# Trial by Trial: Changing an Antibody Fv Against S-adenosylmethionine Decarboxylase

Target, S-adenosylmethionine decarboxylase (possibly one domain of it): MIYHKHLLVNAKVNNPINTEESGIEFLKNLVNQINMKIIKGPFASYVDAPGNRGLTAIVMIETSHIAFHIWDELDPALIQFDLYTCGQLDLDAVLKTFGSQFDIKEIDWVLFDRESGFVVEAQSS

Starting antibody Fv, heavy chain (HC) and light chain (LC), each numbered sequentially as shown: VH: EVQLVESGGGLVQPGGSLRLSCAASGFTLSSYTMHWVRQAPGKGLEWVAYINLRRNKTSYADSVKGRFTISADTSKNTAYLQMNSLRAEDTAVYYCARGPDSKIDTLALGYWGQGTLVTVSS VL: DIQMTQSPSSLSASVGDRVTITCRASQSIRIFLAWYQQKPGKAPKLLIYSADTLQSGVPSRFSGSRSGTDFTLTISSLQPEDFATYYCQQSKNPPLTFGQGTKVEIK

The two are predicted to dock like this:
Amino acid sequence: MIYHKHLLVNAKVNNPINTEESGIEFLKNLVNQINMKIIKGPFASYVDAPGNRGLTAIVMIETSHIAFHIWDELDPALIQFDLYTCGQLDLDAVLKTFGSQFDIKEIDWVLFDRESGFVVEAQSS
Amino acid sequence: EVQLVESGGGLVQPGGSLRLSCAASGFTLSSYTMHWVRQAPGKGLEWVAYINLRRNKTSYADSVKGRFTISADTSKNTAYLQMNSLRAEDTAVYYCARGPDSKIDTLALGYWGQGTLVTVSS
Amino acid sequence: DIQMTQSPSSLSASVGDRVTITCRASQSIRIFLAWYQQKPGKAPKLLIYSADTLQSGVPSRFSGSRSGTDFTLTISSLQPEDFATYYCQQSKNPPLTFGQGTKVEIK
């Protein structure tokens, strides 16, 4: 069975990740918590450009990818996160990992089933 | 310290109206969901309504839909329940409650006031 | 609407006993189940949310578990202050719904 799951998260947090090593470690931990397998990476790069400072991190997993961006010049910092998979997704494990890593001020998320367009399967309340 | 204090309960005749207030302290009202839950004498808990100010969203139990309105005034850090067309079966202790500290499980009821009694009787 | 069926409706136990209370959802609620304690004349108090996460300040003798749509609250060693009524609540979708309650009484 091939799935078409796409989780998008928009979060504002008080404790952003701002080192490449920490971004890589977050992705490794997340992939482990959701029982997926890394194929390439993780890779991370910190952009130190005034007005656009932040971390980008990405990992290729056996069933597709996870990426996030953090803008740490904002207070609270802004995180944009996406996870696409053609396998089963343990949504609750993803959200628990996110909540344990970050001091979340605000969060919005949506899980799409993308097999036949963009069908909302679940979303934040 | 999170505190919720309900007020506005009392005796009202059927068909009457009443406005409950929930004064909040120790947190910003717009950062959490706010709920009303009621408990009839000797009975279990019944969820009534919630408001999520950040998402501009409200929801109501079917038993009160069209008669009750949840609202909030952020300048007073206070939530309200306007109750119209009251019926005998609305007799209960009304609690206000706030969502938990967790931003993931937002519809659990993390903090509760002590309640205010509403009696609907002729 | 998601119905929550709680059992037993009451139980009698002694201090030191291990107590279990179960709650079944009529459909999947994933992990979104909370447990509350209520003493006579008092507001409910959150014990557990997200099925197994202990609320801050709640003693570690309280625990929660999930198997599919079946949820369990366990008190590992009952204390005098634990005699109360316990409610489960699904926190997944409005209308939010509670179990009917379980009264835990002294034997």

Every structure and binding effect described here is computed, not measured.

## 1. Trial of HC R54I

Q: Does the binder bind the target better with R54I in CDR-H2 of HC?

A: No, the prediction is far worse, and the starting design remains the current lead. There, HC Arg54 lies against target Glu106, forms salt bridges with Glu106 and Asp108, and its side chain hydrogen-bonds to the backbone of Ile107. With Ile54 the model no longer settles on a reliable pose. A likely reason is charge: isoleucine is neutral and cannot pair with two acids.

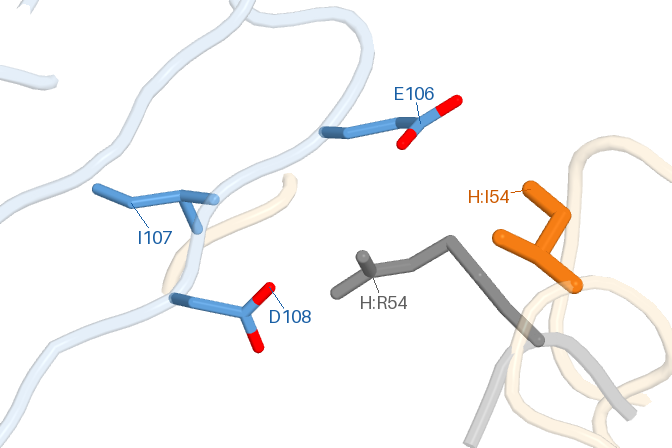
Close-up of HC R54I with target Glu106, Ile107 and Asp108 in blue, the old side chain gray and the new one orange. These views use one predicted model apiece and draw its polar contacts as dashes; the text goes by what most predictions agree on, which may be fewer bonds.

## 2. Trial of HC I104T

Q: Would you kindly tell me whether the I104T variant, changed in CDR-H3 of HC, is a gain or a loss for binding, in your view?

A: Seemingly a loss, and a large one by prediction; the current lead is unchanged. HC Ile104 rests against target Leu95, one nonpolar side chain on another. Once it becomes Thr104, no dependable pose is predicted. Threonine is smaller and more polar, which probably makes it a poorer partner for leucine.

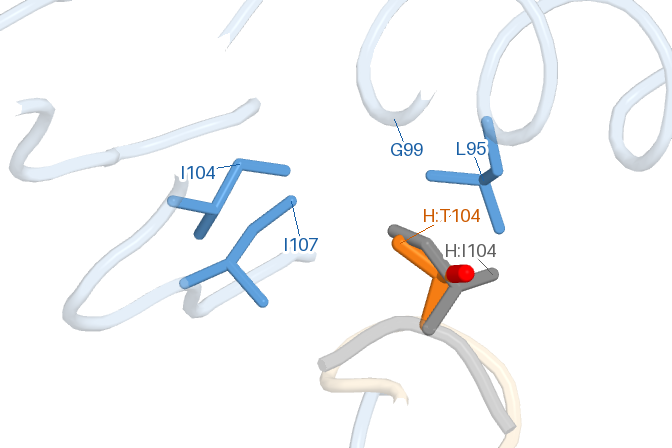
Close-up of HC I104T with target Leu95, Gly99, Ile104 and Ile107.

## 3. Trial of LC I31M

Q: What's the likely effect of I31M in CDR-L1 of LC?

A: Likely a gain in binding, so this variant becomes the current lead. LC Ile31 touches only target Asp92. Met31 touches Asp92, Leu95 and Lys96, and its backbone hydrogen-bonds to Asp92. Methionine's longer, flexible side chain plausibly explains the wider reach. The neighborhood shifts too: LC Arg30 gives up its salt bridge with Asp92 for one with Glu121 and now lies on Leu91, while HC Asn52 loses its hydrogen bond to the backbone of Ser125.

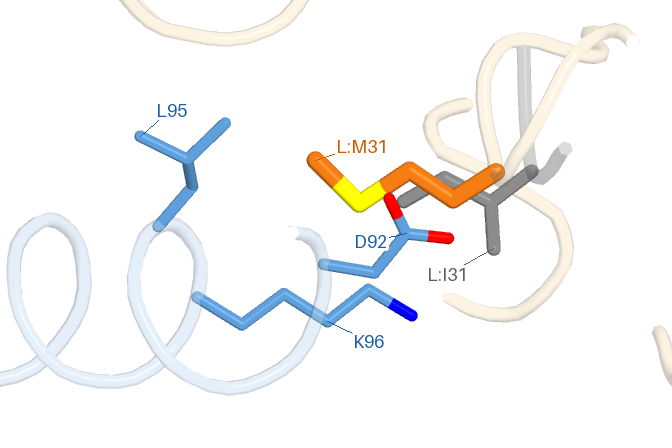
Close-up of LC I31M with target Asp92, Leu95 and Lys96.

## 4. Trial of HC R54K, HC K103Y and LC R30E

Q: Would the variant with R54K and K103Y in HC and R30E in LC bind the target better or worse than the current lead?

A: Far worse than the current lead, by prediction, so none of the three changes is kept. In the lead, HC Arg54 pairs with target Glu106 and Asp108, HC Lys103 lies on Ile104 and Lys105, and LC Arg30 pairs with Glu121. The variant gives no trustworthy pose. One possible contributor is LC Glu30, which would set a negative charge near the negative Glu121. Because the changes come together, their separate effects stay unknown.

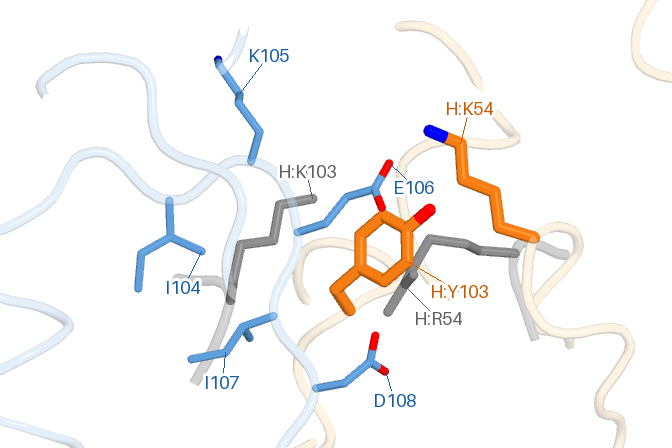
Close-up of HC K103Y and R54K, laid onto the earlier design's pose, with target Ile104, Lys105, Glu106, Ile107 and Asp108.

## 5. Trial of HC L107F, LC F32V and LC S50D

Q: Does the binder bind the target better with L107F in CDR-H3 of HC, plus F32V in CDR-L1 and S50D in CDR-L2 of LC?

A: No, it is predicted to be far worse, and the current lead stands. Before the changes, HC Leu107 sits on target Ser125, LC Phe32 makes only slight contact with Leu95 and Trp109, and the backbone of LC Ser50 hydrogen-bonds to Lys96. Afterward the pose is too uncertain to read. Valine's lack of an aromatic ring to offer Trp109 may matter, but the trial cannot separate the three changes.

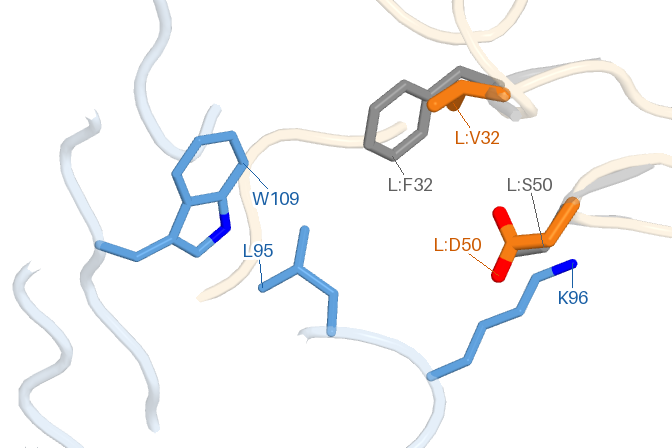
Close-up of LC S50D and F32V, laid onto the earlier design's pose, with target Leu95, Lys96 and Trp109.

## 6. Trial of HC T106D, HC L107A and LC D52H

Q: Would you kindly tell me whether the variant with T106D and L107A in CDR-H3 of HC and D52H in CDR-L2 of LC is a gain or a loss for binding, in your view?

A: Seemingly a loss, again predicted to be large, and the current lead is retained. There, HC Thr106 just grazes target Ser125, HC Leu107 sits on the same serine, and LC Asp52 forms a salt bridge with Lys96. No pose of the variant can be relied on. Histidine lacks aspartate's negative charge, so losing the pairing with Lys96 may contribute, though the blame cannot be divided.

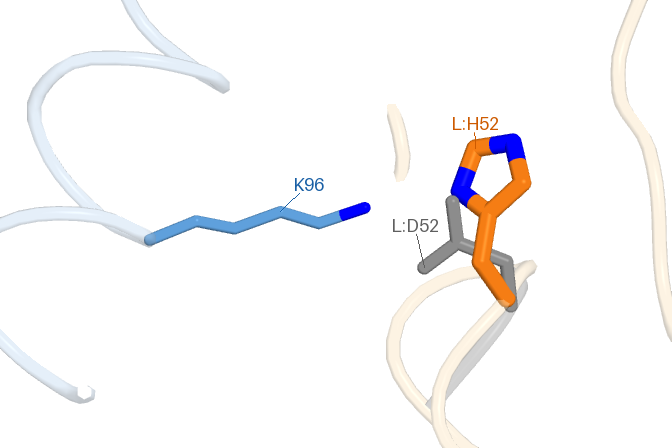
Close-up of LC D52H, laid onto the earlier design's pose, with target Lys96.

## 7. Trial of LC M31L

Q: What's the likely effect of M31L in CDR-L1 of LC?

A: Likely a loss in binding, so Met31 stays in the current lead. Leu31 still touches target Asp92 and Lys96, but contact with Leu95 disappears, as does the backbone hydrogen bond to Asp92. Nearby, LC Ser50 loses its own backbone hydrogen bond to Lys96. Leucine is nonpolar like methionine but shorter, which may be why it covers less of this surface.

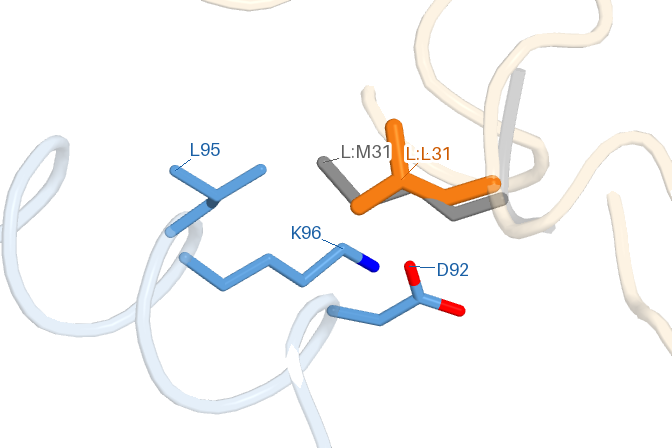
Close-up of LC M31L with target Asp92, Leu95 and Lys96.

## 8. Trial of HC R54Q, LC R30D and LC F32N

Q: Would the variant with R54Q in HC and R30D and F32N in LC bind the target better or worse than the current lead?

A: Far worse than the current lead, according to the prediction, and the lead does not change. It has HC Arg54 paired with target Glu106 and Asp108, LC Arg30 paired with Glu121, and LC Phe32 lightly touching Leu95 and Trp109. The variant's pose is unreliable. Glutamine is polar but uncharged, so losing the salt bridges at HC 54 is one likely factor among three changes that cannot be told apart.

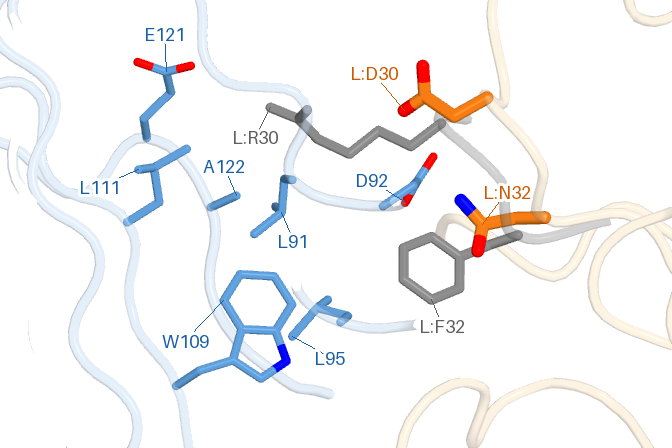
Close-up of LC R30D and F32N with target Leu91, Asp92, Leu95, Trp109, Leu111, Glu121 and Ala122.

## 9. Trial of LC R30Y

Q: Does the binder bind the target better with R30Y in CDR-L1 of LC?

A: Yes, better by prediction, and the variant becomes the current lead. LC Arg30 lies on target Leu91 and pairs with Glu121. Tyr30 covers Leu91, Leu111 and Ala122, and keeps a hydrogen bond to Glu121. Tyrosine probably suits this mixed patch because it joins an aromatic ring to a polar hydroxyl. LC Phe32 now lies on Trp109 and HC Ile104 reaches the target's own Ile104, although HC Arg54 loses its salt bridge with Asp108 and HC Lys103 leaves Lys105.

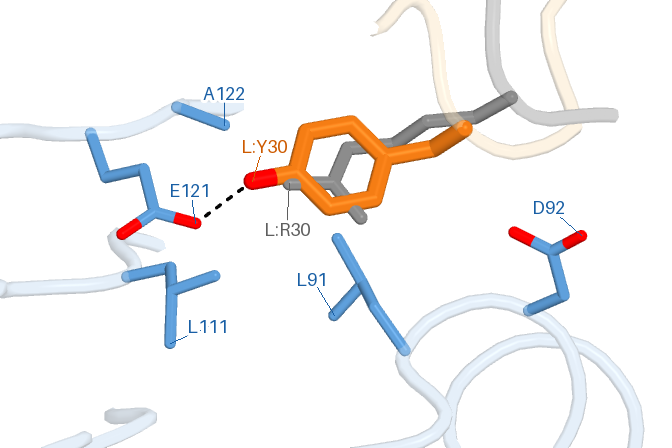
Close-up of LC R30Y with target Leu91, Asp92, Leu111, Glu121 and Ala122.

## 10. Trial of HC R55K, HC P100G and LC K92L

Q: Would you kindly tell me whether the variant with R55K in CDR-H2 and P100G in CDR-H3 of HC, and K92L in CDR-L3 of LC, is a gain or a loss for binding, in your view?

A: Seemingly a gain, by prediction, and all three changes enter the current lead. HC Lys55 keeps Arg55's salt bridge with target Asp108 and its contact with Ser125, but no longer hydrogen-bonds to the backbone of Ile107. HC residue 100 has no steady target contact before or after. LC Leu92 keeps Lys92's backbone hydrogen bond to Ser125 and adds contact with Trp109, a sensible match of nonpolar surfaces. LC Phe32 also gains Leu95, and LC Asn93 gains hydrogen bonds to Ser125 and the backbone of Gln123. Which change helps most is unresolved.

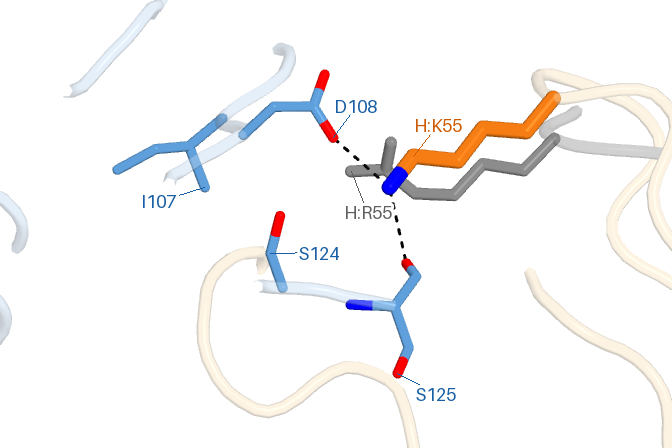
Close-up of HC R55K with target Ile107, Asp108, Ser124 and Ser125.

## 11. Trial of LC N93T

Q: What's the likely effect of N93T in CDR-L3 of LC?

A: Likely no real change, so the current lead keeps Asn93. Its side chain hydrogen-bonds to target Ser125 and to the backbone of Gln123; Thr93 only brushes Ser125, and LC Leu92 loses contact with Trp109. The lost contacts would suggest a penalty, yet none is predicted, and the model does not show why.

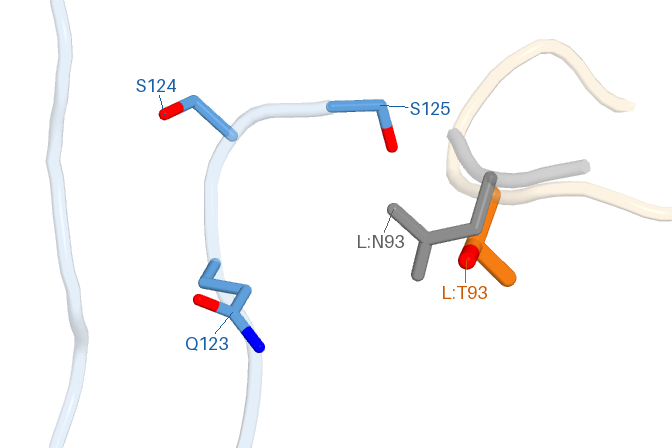
Close-up of LC N93T with target Gln123, Ser124 and Ser125.

## 12. Trial of LC F32M

Q: Would the F32M variant, changed in CDR-L1 of LC, bind the target better or worse than the current lead?

A: Far worse than the current lead, by prediction, so Phe32 remains. Phe32 touches target Leu95 and Trp109, while Met32 holds only Trp109. LC Tyr30 also loses Ala122, LC Leu92 loses Trp109, and HC Ile104 loses the target's Ile104. New hydrogen bonds from HC Asn52 and Thr106 to Ser125 do not make up for this. Methionine is nonpolar but has no aromatic ring, which may be what the site misses.

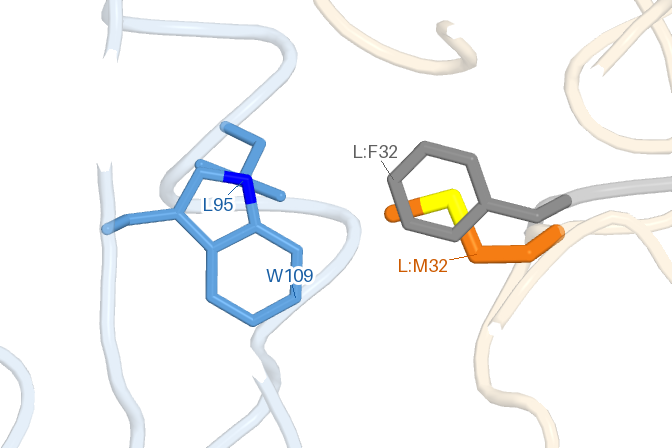
Close-up of LC F32M with target Leu95 and Trp109.

## 13. Trial of HC R54K, HC K103Q and LC F32V

Q: Does the binder bind the target better with R54K and K103Q in HC and F32V in LC?

A: No, the prediction is far worse, and the current lead holds. In it, HC Arg54 pairs with target Glu106, HC Lys103 lies on Ile104, and LC Phe32 touches Leu95 and Trp109. The variant has no pose firm enough to interpret. Valine is smaller than phenylalanine and lacks its ring, a plausible part of the loss, but the three changes are not isolated.

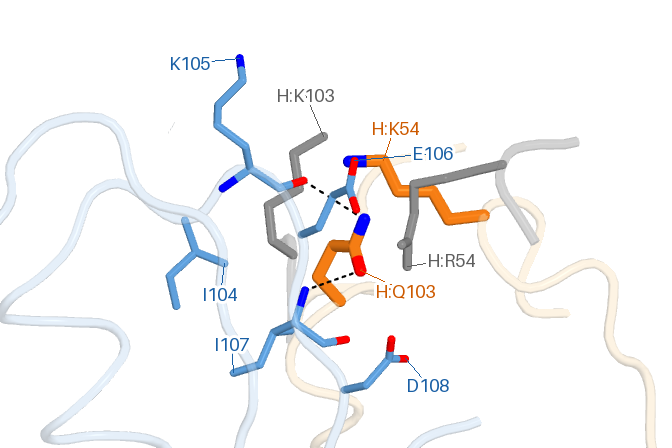
Close-up of HC K103Q and R54K with target Ile104, Lys105, Glu106, Ile107 and Asp108.

## 14. Trial of LC Y30R

Q: Would you kindly tell me whether the Y30R variant, changed in CDR-L1 of LC, is a gain or a loss for binding, in your view?

A: Seemingly a loss, predicted to be large, so Tyr30 stays in the current lead. Arg30 gains a salt bridge with target Glu121 and still touches Leu91, but gives up Leu111 and Ala122. LC Phe32 also loses Leu95, and LC Leu92 loses Trp109. The charge pair seems not to compensate for the aromatic ring's cover over nonpolar residues.

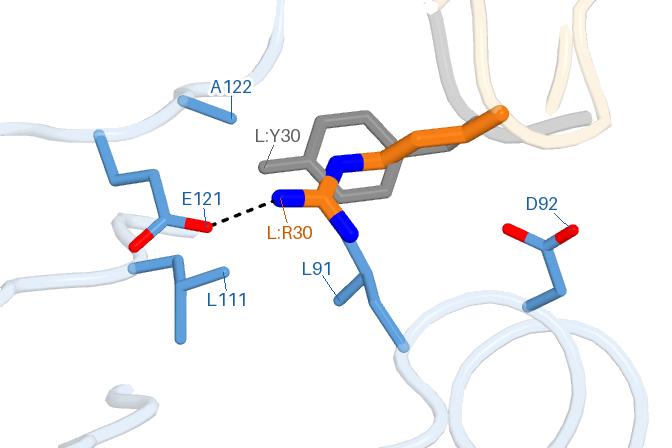
Close-up of LC Y30R with target Leu91, Asp92, Leu111, Glu121 and Ala122.

## 15. Trial of LC F32P

Q: What's the likely effect of F32P in CDR-L1 of LC?

A: Likely a large loss in binding, and the current lead is unchanged. Phe32 touches target Leu95 and Trp109, whereas the Pro32 variant yields no pose worth trusting. Proline is smaller and has no aromatic ring, so it probably cannot fill the same role.

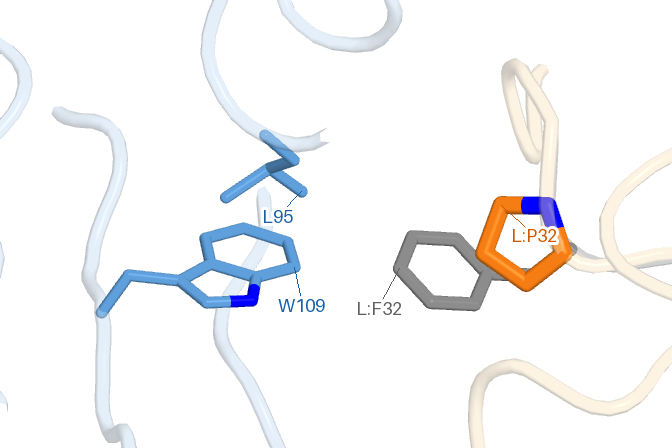
Close-up of LC F32P, laid onto the earlier design's pose, with target Leu95 and Trp109.

## 16. Trial of LC F32L

Q: Would the F32L variant, changed in CDR-L1 of LC, bind the target better or worse than the current lead?

A: Far worse than the current lead, as predicted, so Phe32 is kept. Its contacts with target Leu95 and Trp109 cannot be traced in the Leu32 variant, whose pose is not dependable. Leucine is nonpolar too, which suggests that greasiness alone is not enough and that the aromatic ring matters.

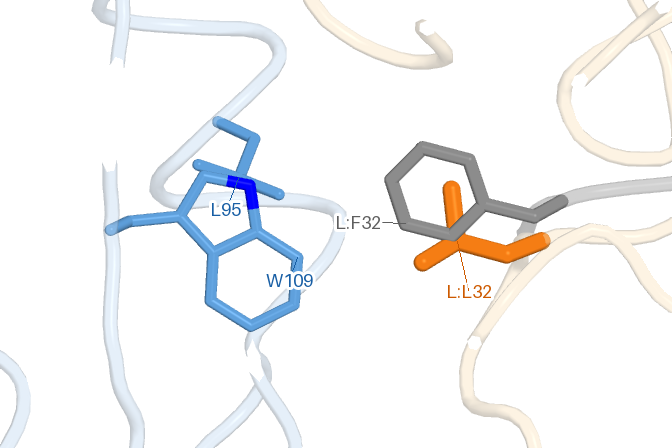
Close-up of LC F32L with target Leu95 and Trp109.

## 17. Trial of HC I104T

Q: Does the binder bind the target better with I104T in CDR-H3 of HC, now made in the current lead?

A: No, it is predicted to be far worse, and Ile104 stays. HC Ile104 touches target Leu95 and Ile104; Thr104 keeps Leu95 but loses Ile104, and LC Met31 loses Lys96. As in the earlier background, threonine's smaller, more polar side chain is a likely handicap against nonpolar partners.

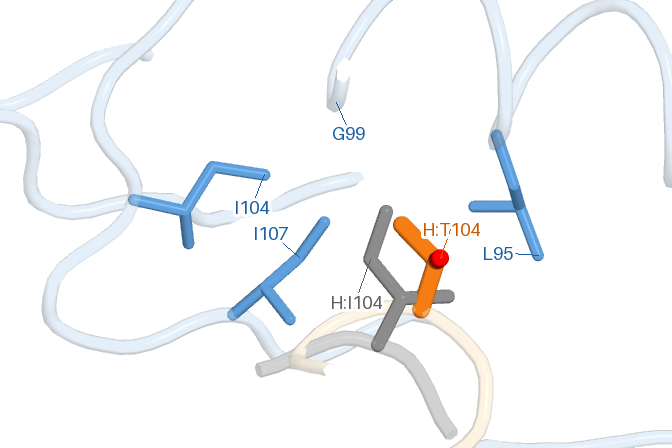
Close-up of HC I104T with target Leu95, Gly99, Ile104 and Ile107.

## The Overall Best and What This Target Wants

The overall best is the lead from trial 10, predicted to be far better than the start. It carries R55K and P100G in HC, and R30Y, I31M and K92L in LC.

Final design, HC and LC: VH: EVQLVESGGGLVQPGGSLRLSCAASGFTLSSYTMHWVRQAPGKGLEWVAYINLRKNKTSYADSVKGRFTISADTSKNTAYLQMNSLRAEDTAVYYCARGGDSKIDTLALGYWGQGTLVTVSS VL: DIQMTQSPSSLSASVGDRVTITCRASQSIYMFLAWYQQKPGKAPKLLIYSADTLQSGVPSRFSGSRSGTDFTLTISSLQPEDFATYYCQQSLNPPLTFGQGTKVEIK

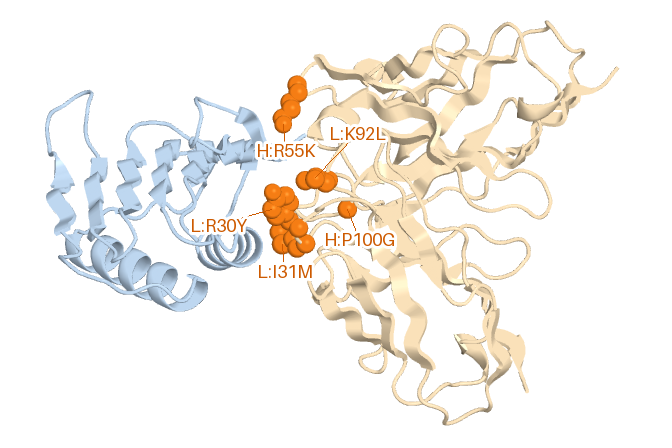
The whole final complex, target pale blue and binder pale orange, with side chains that differ from the start as orange spheres.

The predictions favor a binder that matches two kinds of surface. Around target Leu95, Trp109, Leu111 and Ala122, they favor nonpolar and aromatic side chains. LC 32 calls for phenylalanine: methionine, leucine and proline each fare far worse alone, and valine and asparagine appear only in losing combinations. LC 30 favors tyrosine over arginine, while acids there are tried only in combinations. LC 31 favors methionine over isoleucine or leucine, and HC 104 favors isoleucine over threonine. Leucine at LC 92 looks suitable beside Trp109, but it arrives with two other changes.

Around target Glu106 and Asp108, positive charge suits HC 54 and 55. Replacing Arg54 with neutral isoleucine is costly by prediction; lysine there is never tested alone. At HC 55, lysine keeps the pairing with Asp108. Facing Lys96, the acid at LC 52 makes sense, though its only replacement comes in a combination, as do those of HC Leu107 beside Ser125. LC 93 appears tolerant, since threonine performs about as well as asparagine.

What to avoid, then, is trimming the nonpolar contacts at HC 104 and LC 32, or removing the positive charge at HC 54.